Engineer: The target is a DUF1876 domain-containing protein from Coralloluteibacterium, possibly just one domain of it: MTERFTRHETYEDYAITIRAHRAEADAAWELRVDIANPEGVRCMPAQRIANVEGASREDVAEVGLEQARILVYEFQKYGLEHQSRPPAED

The starting design is a 68-residue minibinder: SLKNFSFRQKLFIMRFIRRVDPDLGLLFVQGLANGMSPSEASRIILKRLKKKHPDRYREIMRRLKKIQ

Co-folded model of the target and the binder:
């Protein structure tokens, strides 16, 4: 039976949603990580992390949270326009 | 060196990199998104950390030995 959970967090005013699923109790998790800016606009397509092994849902969610926090840092430091433009094309 | 990192070690590496050099952390994230195994991504990021921040590399390697 597929097992699923969702975790919502706020980090630096960004809204992070982590959706996790696994096919069975001993399977690794697959995560989808959604990040929205403080205006509620999605920053990028949902990010996928495969093969997340964790003993608890809290541990598994923490992997997704750390990924999202790294991405939020990038958005704050360089802005979405910097992130979305290829630098070699200038 | 740890060839296969435990789950807690991998999470610690992510947290440490985010605090020390989040631009290196982006490489970790991109590796996972491209299907790289978490253990391979951890090894690659530690190699990059060793080159760029050798003092921090020594610190994280000491701390990883204490994590089960």
């Amino acid at each position: 039976m597929t097992e699923r959970f969702t975790r919502h967090e706020t980090y630096e005013d960004y809204a992070i949603t982590i959706r996790a699923h696994r096919a069975e109790a001993d399977a690794a998790w697959e995560l989808r990580v959604d990040i929205a800016n403080p205006e509620g606009v999605r920053c990028m397509p949902a990010q996928r992390i495969a093969n997340v092994e964790g003993a608890s849902r809290e541990d598994v969610a923490e992997v997704g949270l750390e990924q999202a926090r790294i991405l939020v840092y990038e958005f704050q430091k360089y802005g979405l326009e910097h992130q979305s433009r290829p630098p070699a094309e200038d | 060196s740890l060839k296969n990192f435990s789950f807690r070690q991998k999470l610690f590496i992510m947290r440490f990199i985010r605090r020390v050099d989040p631009d290196l952390g982006l490489l970790f994230v991109q590796g996972l998104a491209n299907g790289m195994s978490p253990s391979e991504a951890s090894r690659i990021i530690l190699k990059r950390l060793k080159k760029k921040h050798p003092d921090r590399y020594r610190e994280i390697m000491r701390r990883l030995k204490k994590i089960q």

How does it sit?

Analyst: Every structure and outcome here is computed, with no laboratory measurement behind it. The binder lays two helices against a mostly helical face of the target. On its first helix, F7, L11 and M14 gather around target V63, while R15 and R18 reach target glutamates. On its second, P22, D23, L26 and V29 cover the target's stretch from Q67 to Y78.

Engineer: In the binder's first helix, F7 rests against target E53, G54, D59 and V63. What does F7H do?

Analyst: It is expected to hurt, and the variant has no reliable placement on the target. Histidine is smaller and more polar than phenylalanine, so it probably suits the patch by target V63 less well. The parent sequence stays.

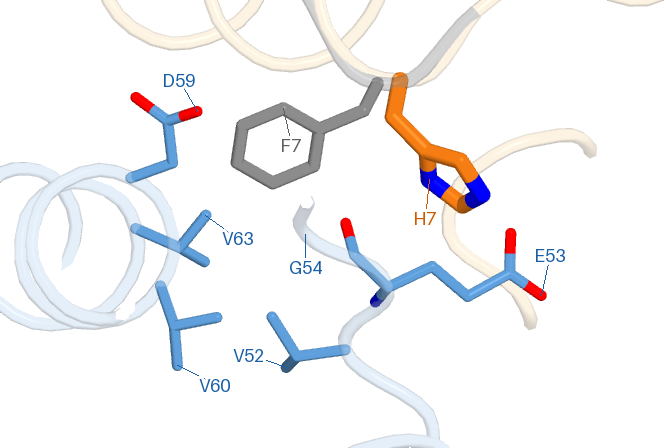
F7H laid onto the parent's pose near target E53, G54, D59 and V63, with the old side chain gray, the new one orange and target residues blue. These views use one predicted model apiece and draw its polar contacts as dashes; the discussion ignores those that don't recur across predictions.

Engineer: Binder R8, next door, only grazes target D59. What about R8K?

Analyst: The swap is predicted to be tolerated, but is not kept. Lysine preserves the charge and grazes D59 too, so little changes.

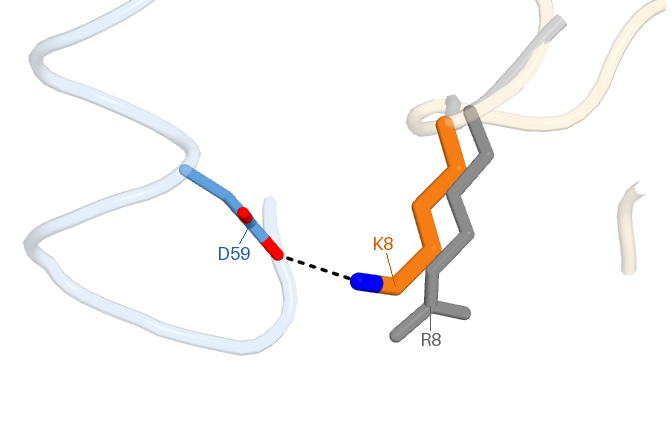
R8K beside target D59.

Engineer: Q30, in the binder's second helix, has no lasting contact with the target. How does Q30R fare?

Analyst: The modelled interaction gets stronger. Arginine forms a salt bridge with target E74, and binder L26 gains contact with target Y73. The long, positive side chain likely helps by reaching a charge that glutamine leaves unused. This becomes the parent sequence.

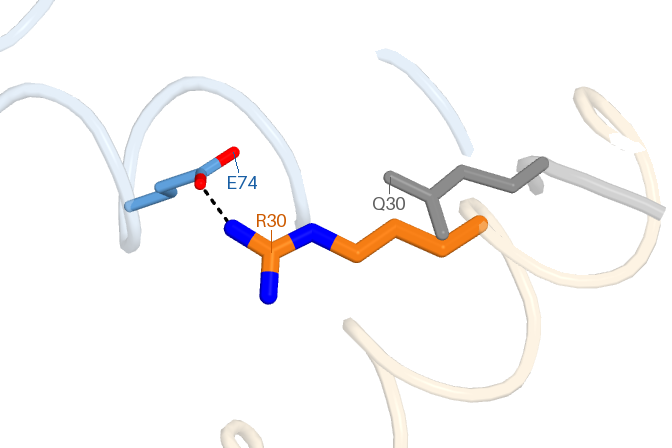
Q30R beside target E74.

Engineer: Binder L26, a turn earlier, now lies against target I70, Y73 and E74. What happens with L26K?

Analyst: It is predicted to be severely damaging and is dropped. No dependable complex emerges. Although target E74 offers an opposite charge, this spot probably needs a hydrophobic side chain against the isoleucine and tyrosine, where burying lysine's charge would be costly.

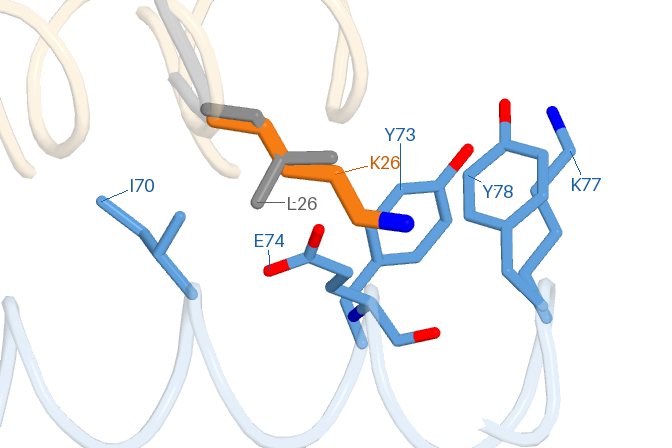
L26K laid onto the parent's pose near target I70, Y73 and E74.

Engineer: R18, in the binder's first helix, hydrogen-bonds to target Y11, forms a salt bridge with E66 and leans on I70 and the like-charged R69. And R18Q?

Analyst: The modelled interaction gets much weaker, with no trustworthy binding arrangement, so arginine stays. Glutamine would relieve the repulsion from target R69, but it is shorter and cannot form the salt bridge. Arginine's reach and charge appear to outweigh that unfavorable neighbor.

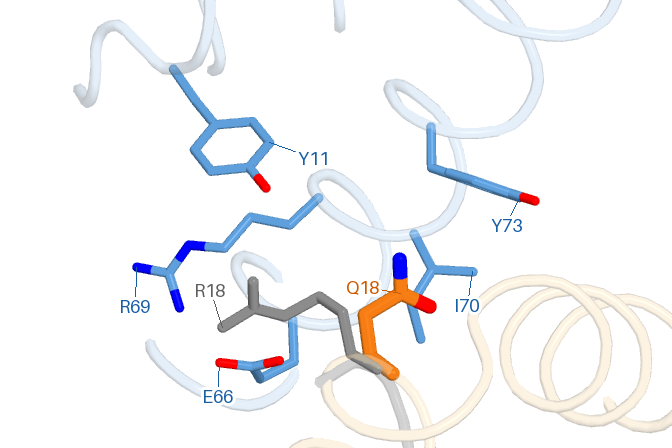
R18Q laid onto the parent's pose near target Y11, E66, R69 and I70.

Engineer: Consider F7A, R15K and S42A together. Binder F7 covers the patch by target V63, R15 forms salt bridges with target E62 and E66, and S42, in the third helix, makes no regular contact.

Analyst: The combination is expected to hurt badly and is set aside. Its position on the target is uncertain. Removing the ring of F7 could leave a gap, but the loss cannot be assigned to any one substitution.

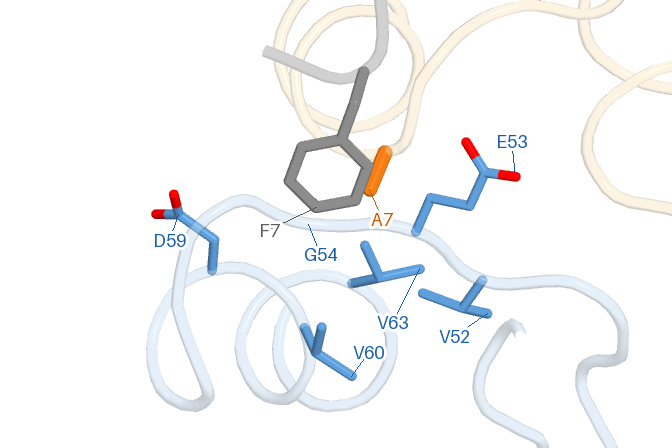
F7A near target E53, G54, D59 and V63.

Engineer: What about F7Y, V29L and P38L together? Binder F7 sits at that same patch, V29 in the second helix meets target Q67, I70 and L71, and P38 in the third has no stable contact.

Analyst: This variant is predicted to be very damaging, and the parent sequence stands. It finds no convincing fit. Tyrosine's added hydroxyl or leucine's extra bulk at binder position 29 might crowd the interface, though the three effects cannot be separated.

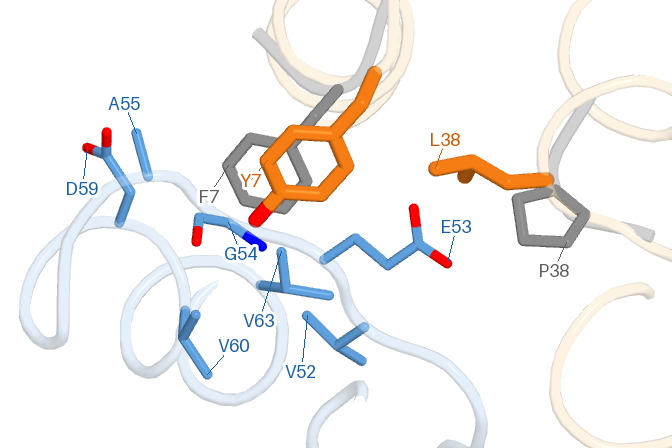
F7Y and P38L laid onto the parent's pose near target V52, G54, D59 and V63.

Engineer: Back at binder L26, against target I70, Y73 and E74, what does L26Y do?

Analyst: The modelled interaction holds about level, and leucine stays. Tyrosine touches target L71 and E74. Binder D23 gains contact with target Y78, but loses a hydrogen bond to Y73 and nears the like-charged E74, while binder R30 loses its salt bridge. The ring plausibly supplies hydrophobic contact at the price of disturbing its neighbors.

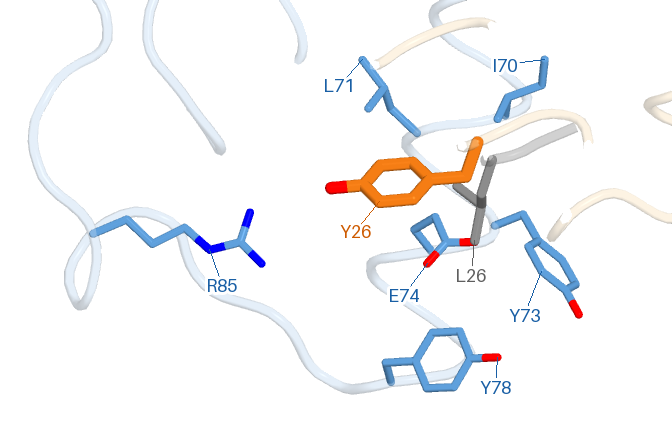
L26Y among target I70, L71, Y73 and E74.

Engineer: M36 sits in a binder loop, with no persistent target contact. How about M36E?

Analyst: It is predicted to be tolerated and is not adopted. Glutamate also stays clear of the target, which probably explains why the added charge matters so little.

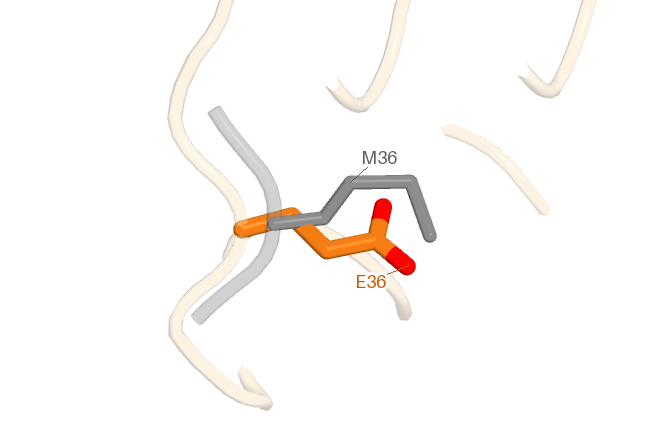
M36E, with no target residue close enough to be drawn.

Engineer: Binder R15 lies against target E62 and E66, with salt bridges to both. What comes of R15E?

Analyst: The reversal is expected to make little difference, so the parent sequence is unchanged. The salt bridges vanish and the new glutamate touches the like-charged target E66, which binder L11 now also contacts. These contacts don't readily explain the result, though they suggest the bridges contribute less than they appear to.

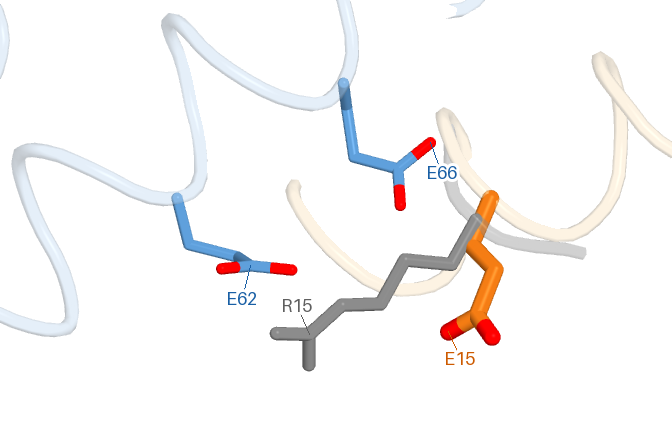
R15E beside target E62 and E66.

Engineer: Binder R30 pairs with target E74. What is the outcome for R30F?

Analyst: The modelled interaction gets weaker, and the binder's placement becomes doubtful. Phenylalanine cannot form a salt bridge. Together with the earlier gain over glutamine, that suggests positive charge is what helps here. Arginine is retained.

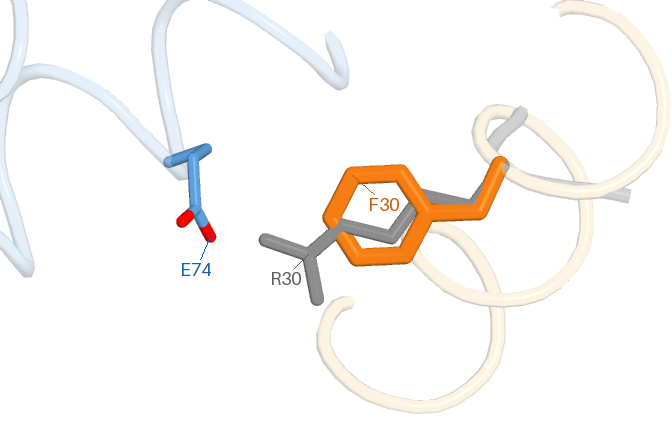
R30F beside target E74.

Engineer: M14, in the binder's first helix, touches target E66 and Q67 in the parent sequence. What does M14L bring?

Analyst: It is predicted to be highly advantageous. Leucine keeps the contact with target E66 and trades Q67 for I70. A branched, less flexible hydrophobic side chain may fit this part of the helix more snugly, although so modest a shift hardly accounts for the size of the gain. This is the new parent sequence.

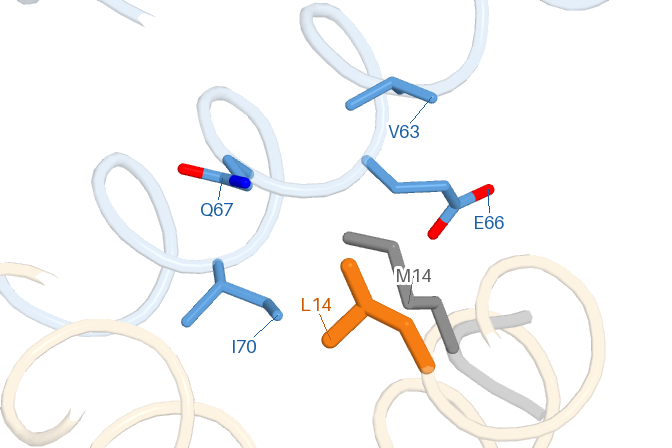
M14L among target V63, E66, Q67 and I70.

Engineer: Binder L26 still meets target I70, Y73 and E74. And L26I?

Analyst: That is expected to help, and it is carried forward. Isoleucine keeps target Y73 and E74 and reaches Y78 in place of I70. It is hydrophobic like leucine, without lysine's charge or tyrosine's bulk, and its different branching probably suits the two target rings.

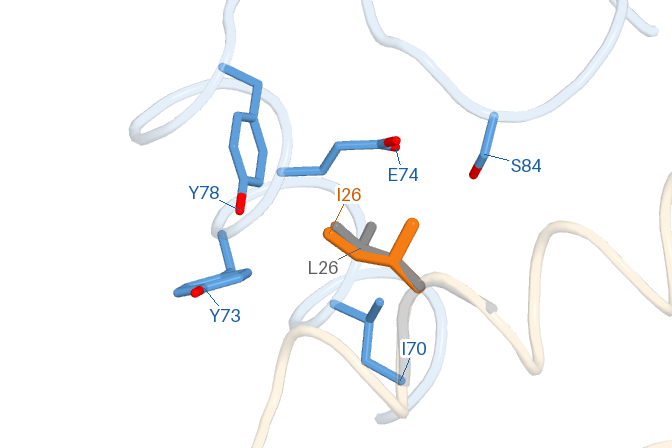
L26I among target I70, Y73, E74 and Y78.

Engineer: P22, early in the binder's second helix, rests on target Y73. What happens with P22D?

Analyst: The modelled interaction gets far weaker and no credible docking remains, so proline stays. Its rigid, nonpolar ring suits an aromatic partner. Aspartate likely gives up that fit while adding negative charge beside binder D23 and near target E74.

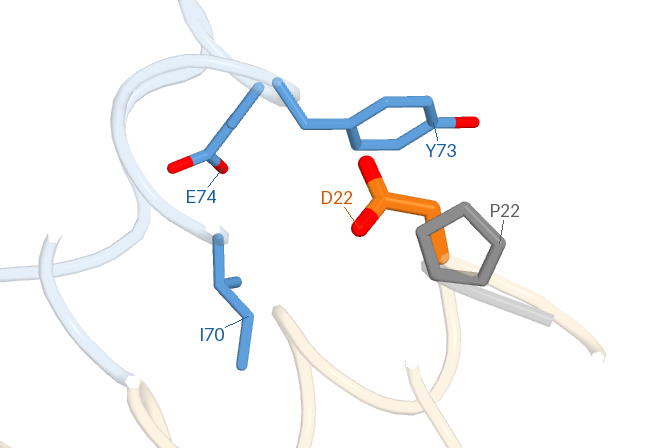
P22D laid onto the parent's pose near target I70, Y73 and E74.

Engineer: Take R15K, A33S and P38L together. Binder R15 bridges to target E62 and E66, A33 in the second helix touches target R85, and P38 has no regular partner.

Analyst: The set is predicted to be advantageous, and all three enter the parent sequence. Binder K15 keeps the salt bridge to target E62 and still touches E66. Binder S33 hydrogen-bonds to target Q47 and Q67, and L38 reaches target V63. Meanwhile binder L14 loses target I70, and R18 no longer presses against E66. The new hydrogen bonds and hydrophobic contact could each contribute, but none is isolated. R15K and P38L both appear in earlier weakened variants, so those losses were a poor guide to their individual worth.

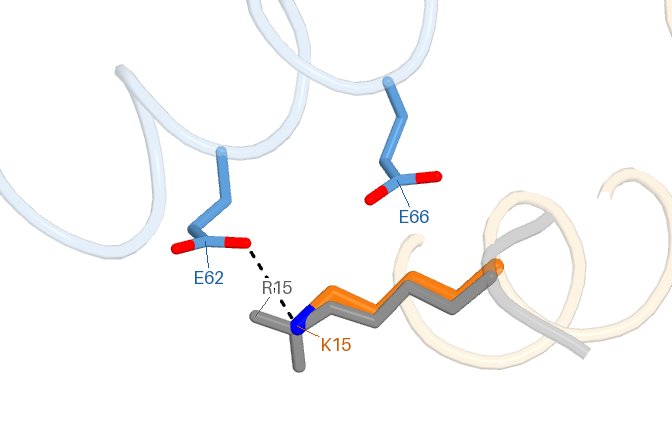
R15K beside target E62 and E66.

Engineer: Binder F7 now covers target V52, E53, G54, D59 and V63. How does F7L fare?

Analyst: It is predicted to be tolerated, and phenylalanine stays. Leucine contacts a smaller patch, target D59 and V60, while binder K15 gains a salt bridge to target E66 and approaches the like-charged R69. Compared with histidine, this suggests that a sizable hydrophobic side chain matters more than a ring.

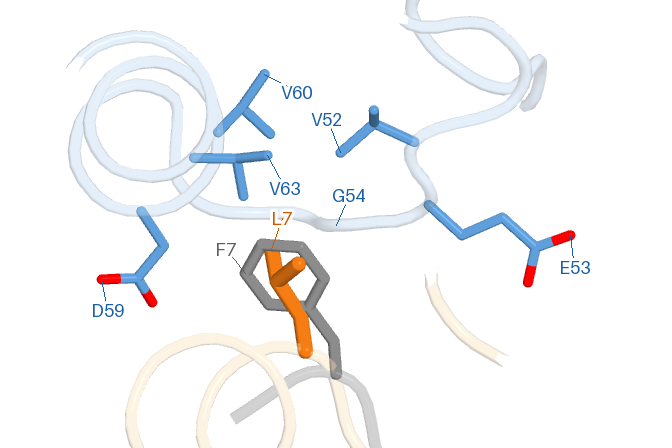
F7L near target V52, D59, V60 and V63.

Engineer: Binder S33 hydrogen-bonds to target Q47 and Q67. What about S33Y?

Analyst: It is expected to hurt and is not kept. Tyrosine lies against target Q47 but makes neither hydrogen bond. Its hydroxyl sits much farther from the backbone, so the site probably prefers a small residue.

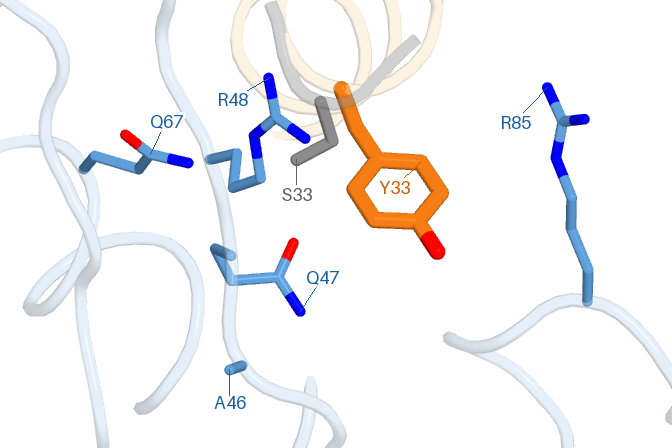
S33Y near target Q47 and Q67.

Engineer: Binder L32, just before it, touches target I49 on a strand. What does L32Y do?

Analyst: The modelled interaction stays about the same, so leucine remains. Tyrosine keeps target I49 and adds a hydrogen bond to Q67, and binder R18 settles against E66 again. However, binder S33 loses both hydrogen bonds and V29 loses target L71. The gains and losses seem to cancel.

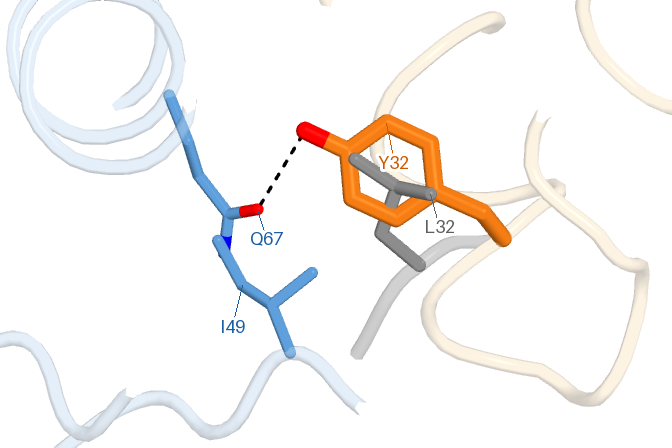
L32Y beside target I49 and Q67.

Engineer: Which design comes out best overall?

Analyst: The one carrying M14L, R15K, L26I, Q30R, A33S and P38L: SLKNFSFRQKLFILKFIRRVDPDLGILFVRGLSNGMSLSEASRIILKRLKKKHPDRYREIMRRLKKIQ

Its modelled interaction is much stronger than the starting design's, and the interface is predicted with confidence.

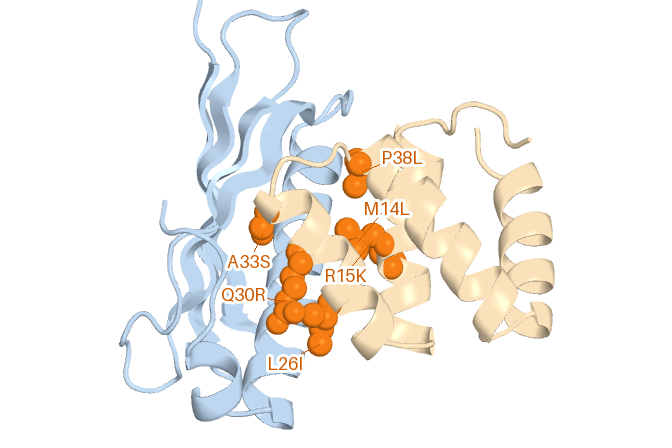
The whole final complex, with the target pale blue, the binder pale orange and side chains that differ from the start as orange spheres.

Engineer: So what does this target want from a binder?

Analyst: The predictions favor hydrophobic side chains along the target helix from V63 to Y78. In the binder, that means phenylalanine or leucine at 7, leucine at 14, which gives the largest single gain, proline at 22 against target Y73, and isoleucine at 26. Binder L11, V29 and L38 add to that surface, though their separate contributions are untested.

They also favor particular polar partners: binder R18 for target Y11 and E66, R30 for target E74 and H82, and a small residue at 33, with serine reaching target Q47 and Q67. Binder D23 meets target Y73, K77 and Y78 but is never varied. Binder positions 8, 15, 32 and 36 accept the single substitutions tried, even a charge reversal at 15.

The changes they disfavor in the binder are histidine at 7, glutamine at 18, aspartate at 22, lysine at 26, phenylalanine at 30 and a bulky ring at 33.